Scientist: The target is an SMI1/KNR4 family protein from Enterobacter: MKYFLPILHTKRSGILTIDDYYKDLVVNKKILAENFIPFAIDGGGFPYCVGINDGAVCFCDLENQEEIYLEPNFEIFIGKIIPQDKAW

The starting binder is a nanobody, numbered sequentially along its chain: DVQLVESGGGLVQAGGSLGLSCAASGTSAGYFKVGWYRQAPGKQREMVATSSRTGMTKYADSAKGRFTISRDNAKNTVYLQMNSLKPEDTAVYYCNYVQYVSSNYYEDYWGQGTQVTVSS

Predicted starting complex, target first:
């Protein structure tokens, strides 16, 4: 996972937001169903999504059209991607 | 207990169309990876079309452009629209539901199949 998508669009950064990815993947291209929210991307720009209805987190391999099921909810997912050795 | 019932099979002439349905019962509310597979006599079962939980679809090369998988989650039903049918499409068609429990564990379910026969 490369980074979390921002909620607010900033024109100066060129970084795409959650809304930009939702509009592209769900609304425009209709690659993903309406009940899924992209919230992060990997190095290839493929999205990590959370399902509104089930809360589950997945990774979407848009090249192979495959969903990789990751965790049953976002809290568990976040707990696994922030290693205990990553000090604040 | 999850049960899947396929319907919509039958005899159709080459070039014709057929719509298959798969109704699921005994599931809780949730989204599944779903798929259609087929098995012709003397051949191994092969993937025809799948739809991920997120709605991403994948088709076998032999089905691309002719077949469309879709679903109605409110009815717990998955569909396969088959157009421009060929005699080579003759097979028993099975629906498949996959329920992931964790990243390393899933349960899958299969229907009993519905026969599709395409005459030349």
């Amino acid at each position: 996972m490369k980074y979390f998508l921002p909620i607010l669009h900033t024109k100066r950064s060129g970084i795409l937001t959650i809304d930009d990815y939702y509009k592209d993947l769900v609304v425009n291209k209709k690659i993903l169903a309406e009940n899924f929210i992209p919230f992060a991307i990997d190095g290839g720009g493929f999205p990590y999504c959370v399902g509104i209805n089930d809360g589950a987190v997945c990774f979407c391999d848009l090249e192979n059209q495959e969903e990789i099921y990751l965790e049953p909810n976002f809290e568990i997912f976040i707990g696994k991607i922030i290693p205990q050795d990553k000090a604040w | 207990d999850v049960q899947l019932v396929e319907s919509g099979g039958g005899l159709v002439q080459a070039g014709g169309s057929l719509g298959l349905s798969c109704a699921a019962s005994g599931t809780s509310a949730g989204y599944f990876k779903v798929g259609w597979y087929r098995q012709a006599p003397g051949k191994q079962r092969e993937m025809v079309a799948t739809s991920s939980r997120t709605g991403m679809t994948k088709y076998a090369d032999s089905a691309k452009g002719r077949f469309t998988i879709s679903r109605d989650n409110a009815k717990n039903t998955v569909y396969l629209q088959m157009n421009s049918l060929k005699p080579e499409d003759t097979a028993v068609y099975y629906c498949n539901y996959v329920q992931y429990v964790s990243s390393n564990y899933y349960e899958d379910y299969w229907g009993q199949g519905t026969q599709v026969t395409v005459s030349s």

Colleague: Every structure and binding effect here is computed rather than measured.

Scientist: What happens to binding with T57P in the binder's CDR2?

Colleague: Predicted binding decreases. Neither the start nor this variant docks reliably, so contacts can't explain why. Thr57 stays.

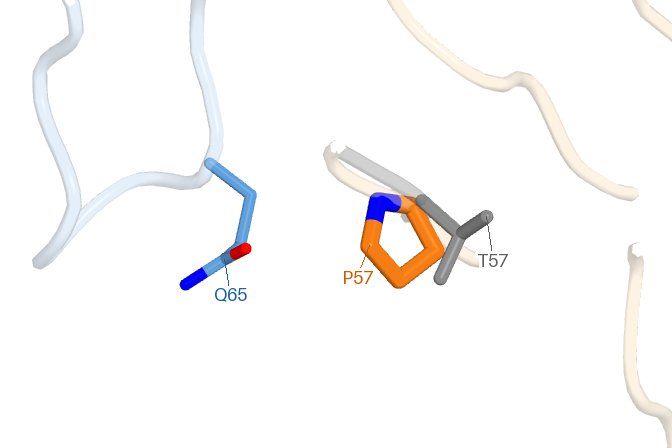
T57P near target Gln65, with the old side chain gray, the new one orange and target residues blue. Each close-up shows one of several predicted models, with close polar atoms joined by dashes; the text counts only contacts that most of the models share.

Scientist: Which way does affinity move with R53H, also in CDR2?

Colleague: Upward, in the prediction, and this becomes the working design. The binder now takes a defined position, with His53 resting against target Phe36 and hydrogen-bonding to target Asp54, while its backbone bonds to target Glu67. A compact, polar ring may suit this partly aromatic, partly acidic site.

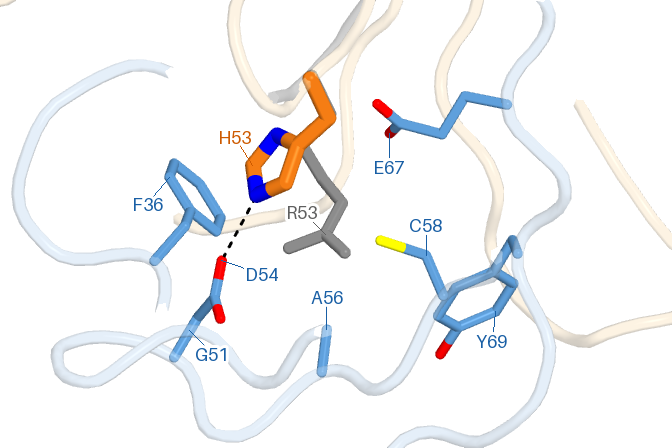
R53H near target Phe36, Asp54 and Glu67.

Scientist: Predict how G55P, in the same loop, shifts affinity.

Colleague: It likely drops, so Gly55 stays. Glycine grazes target Ile31, and proline grazes Ala33 too. Binder Lys33 and Thr54 gain contacts, while binder Met56 loses its packing against target Ile31 and Leu32. Proline may restrict a turn that needs glycine's flexibility.

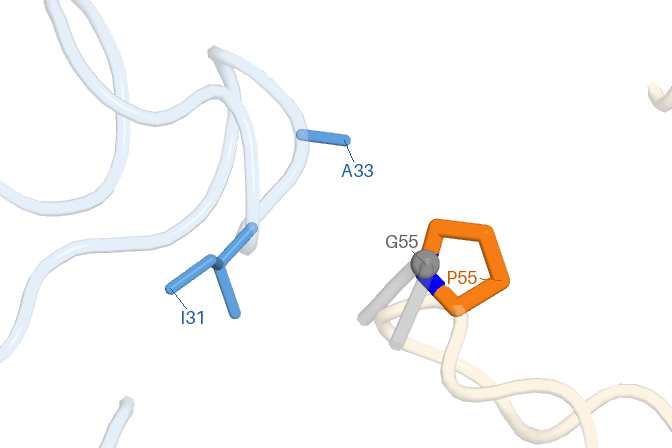
G55P beside target Ile31 and Ala33.

Scientist: Would you expect Y31V in CDR1 with S103P in CDR3 to help?

Colleague: Yes, they should help, and both carry forward. Binder Tyr31 contacts target Ala56, Cys58, Glu67 and Tyr69, whereas valine keeps only Tyr69. Pro103 turns serine's light touch on target Tyr69 and Leu70 into packing, and binder Thr54 gains target Cys58 and Cys60. Neither mutation can be credited alone.

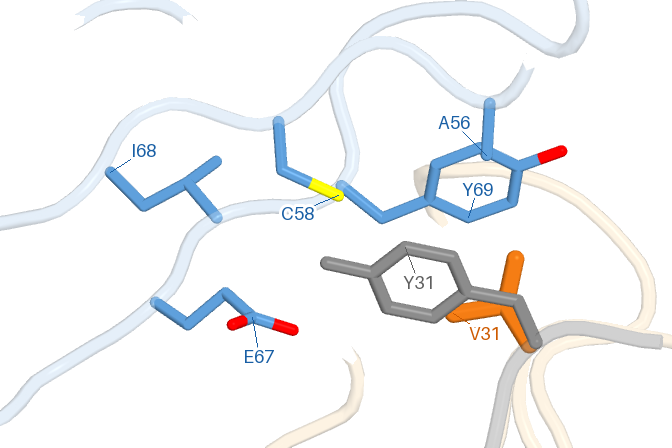
Y31V near target Ala56, Cys58, Glu67 and Tyr69.

Scientist: Is H53V an improvement or a regression on the working design?

Colleague: A large predicted regression. Histidine's contacts with target Phe36, Asp54 and Glu67 give way to an uncertain placement. Valine's side chain cannot hydrogen-bond to Asp54, which may contribute.

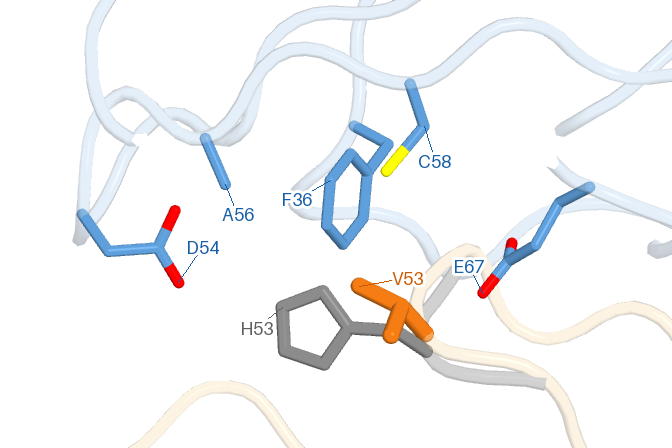
H53V near target Phe36, Asp54 and Glu67.

Scientist: Does V31P with the CDR2 mutation K58Y enhance binding?

Colleague: No, modelled binding falls sharply, with no dependable docking. In the working design, Val31 meets target Tyr69, while Lys58 lies against target Gln65 and forms a salt bridge with Glu66. Losing that charge or stiffening CDR1 could be responsible.

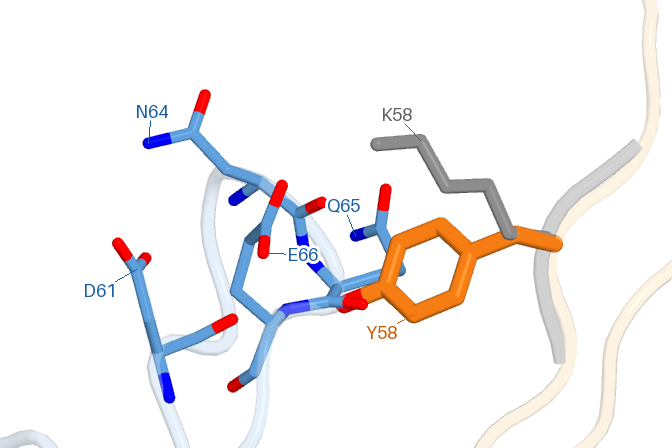
K58Y laid onto the earlier design's pose, near target Gln65 and Glu66.

Scientist: Suppose I introduce H53F and P103S. What happens?

Colleague: Predicted binding decreases greatly, and the binder has no settled position. Phenylalanine cannot supply histidine's hydrogen bond to target Asp54, and serine probably gives up proline's packing against target Tyr69 and Leu70. Their effects aren't separated.

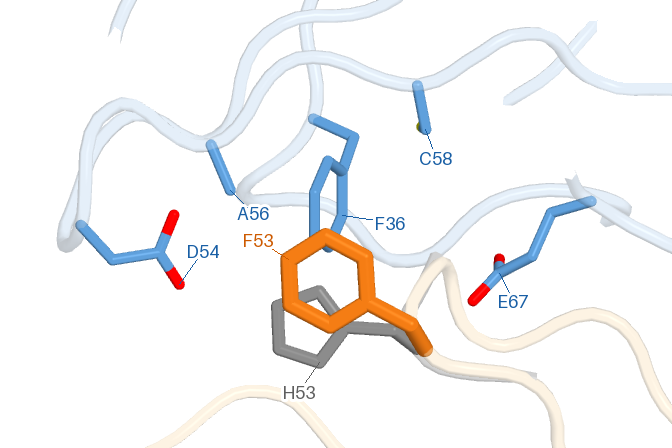
H53F near target Phe36, Asp54 and Cys58.

Scientist: Where does affinity go when H53F is paired with F32A in CDR1?

Colleague: Far downward, by prediction. Binder position 32 makes no steady target contact either way. Phe53 touches target Phe36, Cys58, Glu67 and Tyr69 but loses the Asp54 bond. Extra packing may not replace that bond, or removing Phe32 may unsettle the binder's own loop.

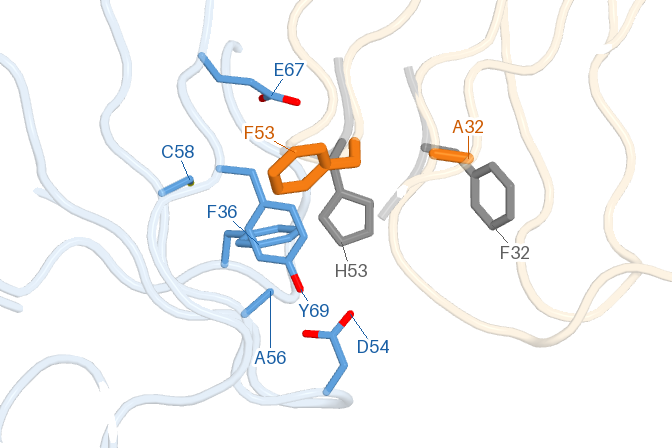
H53F and F32A with target Phe36, Asp54, Cys58 and Tyr69.

Scientist: Predict the shift from Y100F and P103V, both in CDR3.

Colleague: Affinity likely drops. Either ring at binder position 100 meets target Tyr69, but Val103 only skims the Tyr69 and Leu70 that proline sits against. Binder Lys58 also loses its packing with target Gln65. A looser fit is plausible, though either mutation could cause it.

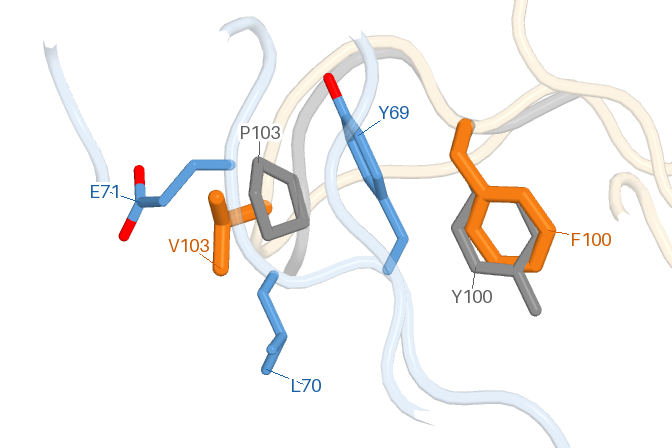
P103V and Y100F with target Tyr69, Leu70 and Glu71.

Scientist: Would M56N in CDR2 help engage the target?

Colleague: No, it should hinder engagement severely, and the docking becomes unreliable. Binder Met56 shares a backbone hydrogen bond with target Ile31 and nestles among Ile31, Leu32, Cys60 and Gln65 through Glu67. Asparagine is probably too short and polar for that space.

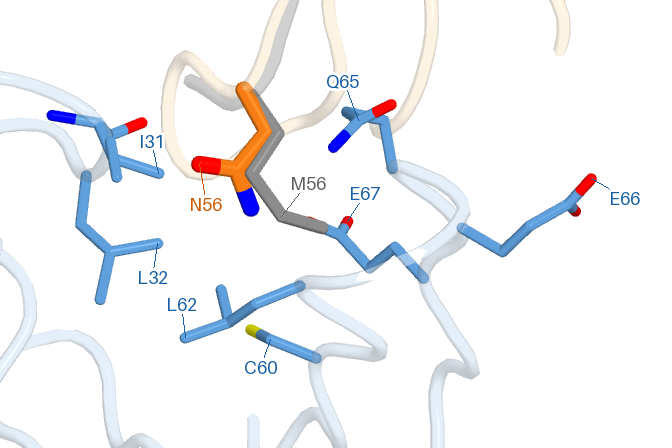
M56N laid onto the earlier design's pose, near target Ile31, Leu32 and Cys60.

Scientist: Is K58T alone an improvement or a regression?

Colleague: A large regression in computed binding. Threonine merely brushes target Gln65 and loses the salt bridge to Glu66, suggesting that lysine's reach and positive charge matter. The working design still carries just Y31V, R53H and S103P.

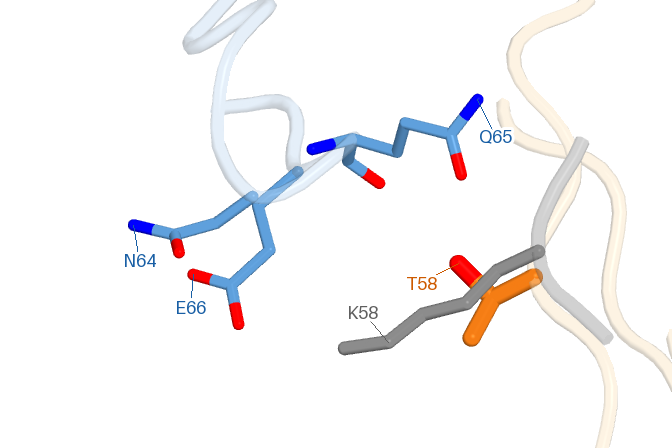
K58T beside target Asn64, Gln65 and Glu66.

Scientist: Does H53R with P103F enhance binding?

Colleague: No, expected binding is much reduced, with no trustworthy placement. Arginine may fit poorly where histidine meets target Phe36 and Asp54, and phenylalanine may crowd proline's spot on target Tyr69 and Leu70. Either could be the cause.

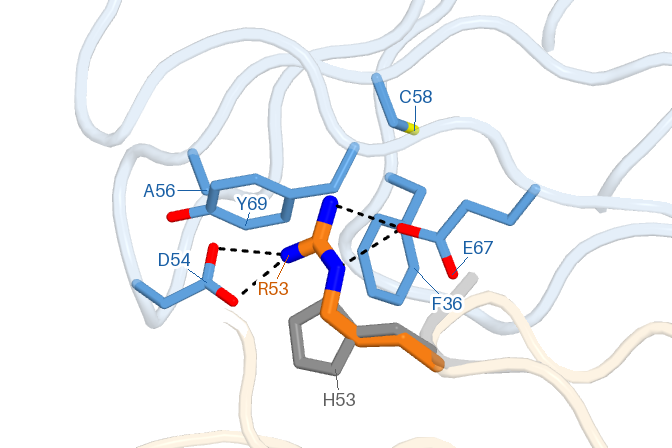
H53R near target Phe36, Asp54 and Glu67.

Scientist: What happens if I introduce S52G and M56L in CDR2?

Colleague: Predicted binding increases, and both join the working design. Gly52 gives up serine's hydrogen bond to target Glu67. Leu56 loses packing against target Ile31 and Leu32 but keeps the backbone bond and the other contacts, while binder Thr54 gains target Cys49. The loop may seat better, but the contacts don't clearly explain the gain or assign it to one mutation.

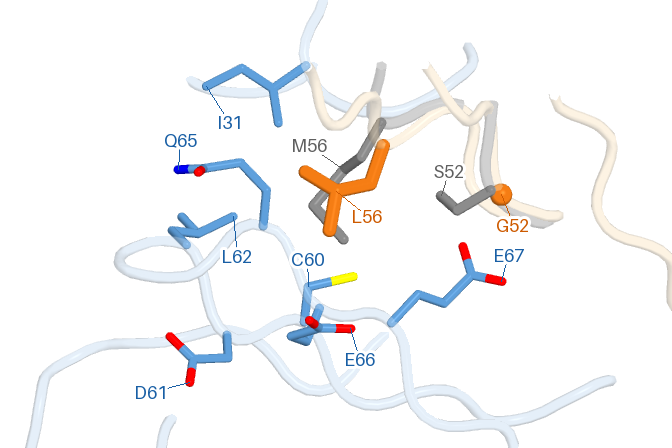
M56L and S52G with target Ile31, Cys60 and Glu67.

Scientist: Which direction does affinity move with H53K and neighboring T54M?

Colleague: Steeply downward, in the model. Lys53 keeps target Phe36 and forms a salt bridge with Asp54. Met54 retains threonine's packing but loses its side-chain hydrogen bond to target Glu67. Binder Phe32 gains contacts, while binder Val31 and Leu56 lose target Tyr69 and Glu66, respectively. Longer side chains may distort the fit despite the charge pairing.

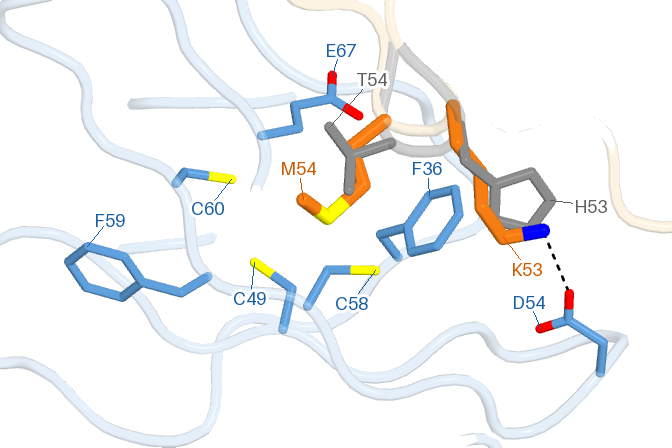
T54M and H53K with target Phe36, Asp54, Cys60 and Glu67.

Scientist: What is your prediction for V31R in CDR1?

Colleague: Affinity likely rises, and the mutation is kept. Valine meets only target Tyr69. Arginine forms a salt bridge with target Asp54, hydrogen-bonds to Tyr69 and the backbones of Asp54 and Pro72, and lies against Ala56, Tyr69 and Pro72. Its length and charge seem well matched to this patch. Binder Tyr100 also gains target Glu67 and binder Tyr106 gains Tyr69, although binder Pro103 loses Pro72.

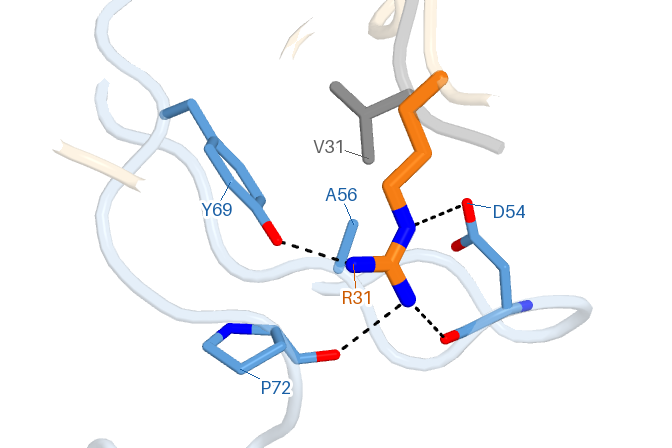
V31R with target Asp54, Ala56, Tyr69 and Pro72.

Scientist: Would you expect T54W with K58Y to help?

Colleague: No, they should hinder binding greatly, leaving no clear docking. Binder Thr54 fits among target Phe36, Cys49, Cys58, Cys60 and Glu67, where tryptophan is probably too bulky. Tyr58 also lacks the charge that pairs with target Glu66.

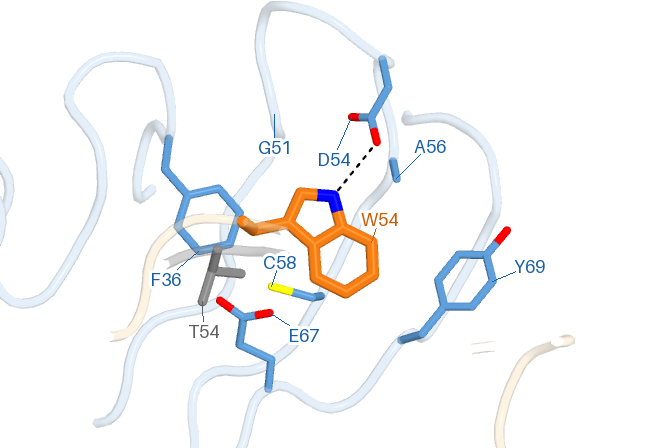
T54W near target Phe36, Cys58 and Glu67.

Scientist: Is P103L an improvement or a regression?

Colleague: A predicted regression. Proline lies along target Tyr69, Leu70 and Glu71, while leucine holds only Leu70. Proline's compact ring or rigid backbone seems to matter more than hydrophobic bulk.

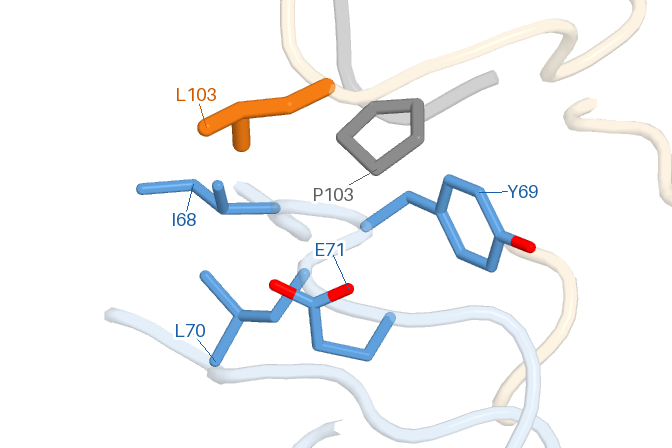
P103L beside target Tyr69, Leu70 and Glu71.

Scientist: Does H53I with T57I enhance binding?

Colleague: No, it reduces predicted binding. Ile53 keeps target Phe36 and adds Cys58 but loses the Asp54 bond, while binder position 57 only grazes target Gln65 either way. Binder Lys58 gains packing against Glu66, but binder Arg31 and Pro103 lose theirs against Tyr69, as does binder Thr54 against Cys49. Losing histidine is the likelier cause, though it isn't isolated here.

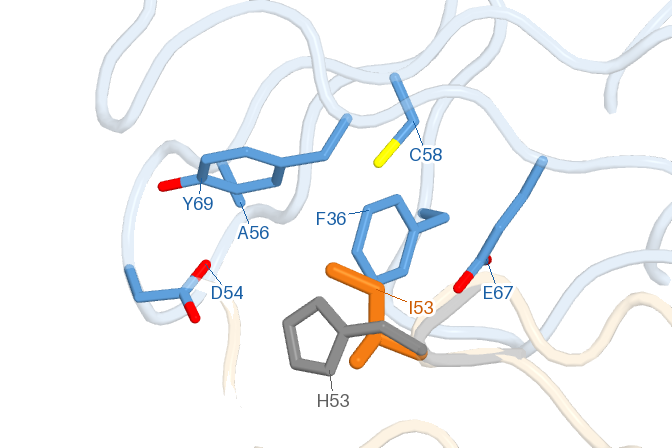
H53I near target Phe36, Asp54 and Cys58.

Scientist: Which design is best overall?

Colleague: The one carrying Y31R, S52G, R53H, M56L and S103P, predicted to bind far better than the start, with a confidently modelled interface: DVQLVESGGGLVQAGGSLGLSCAASGTSAGRFKVGWYRQAPGKQREMVATSGHTGLTKYADSAKGRFTISRDNAKNTVYLQMNSLKPEDTAVYYCNYVQYVSPNYYEDYWGQGTQVTVSS

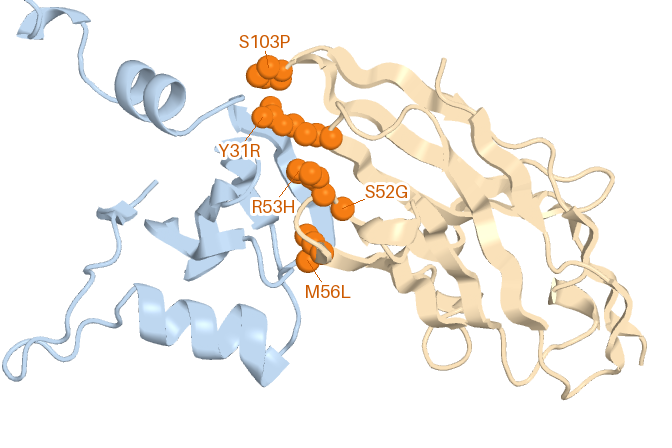
The final complex, with the target pale blue, the binder pale orange and side chains that differ from the start as orange spheres.

Scientist: So what does this target want from a binder?

Colleague: The predictions favor a closely fitted CDR2. That means a polar ring, His53, against target Phe36 and Asp54, and a small hydroxyl residue, Thr54, among the target's cysteines, bonding to Glu67 and the Ala33 backbone. They also favor flexible Gly55, nonpolar Leu56 beside target Cys60, and positive Lys58 opposite target Glu66.

In CDR1, they favor long, positive Arg31 reaching target Asp54. In CDR3, Tyr100, Pro103 and Tyr106 gather around target Tyr69. The predictions argue against replacing binder His53 or Pro103, placing proline at 55, putting a short polar residue at 56 or removing the charge at 58. Bulk at 54 also looks unfavorable, though that evidence comes only from paired mutations.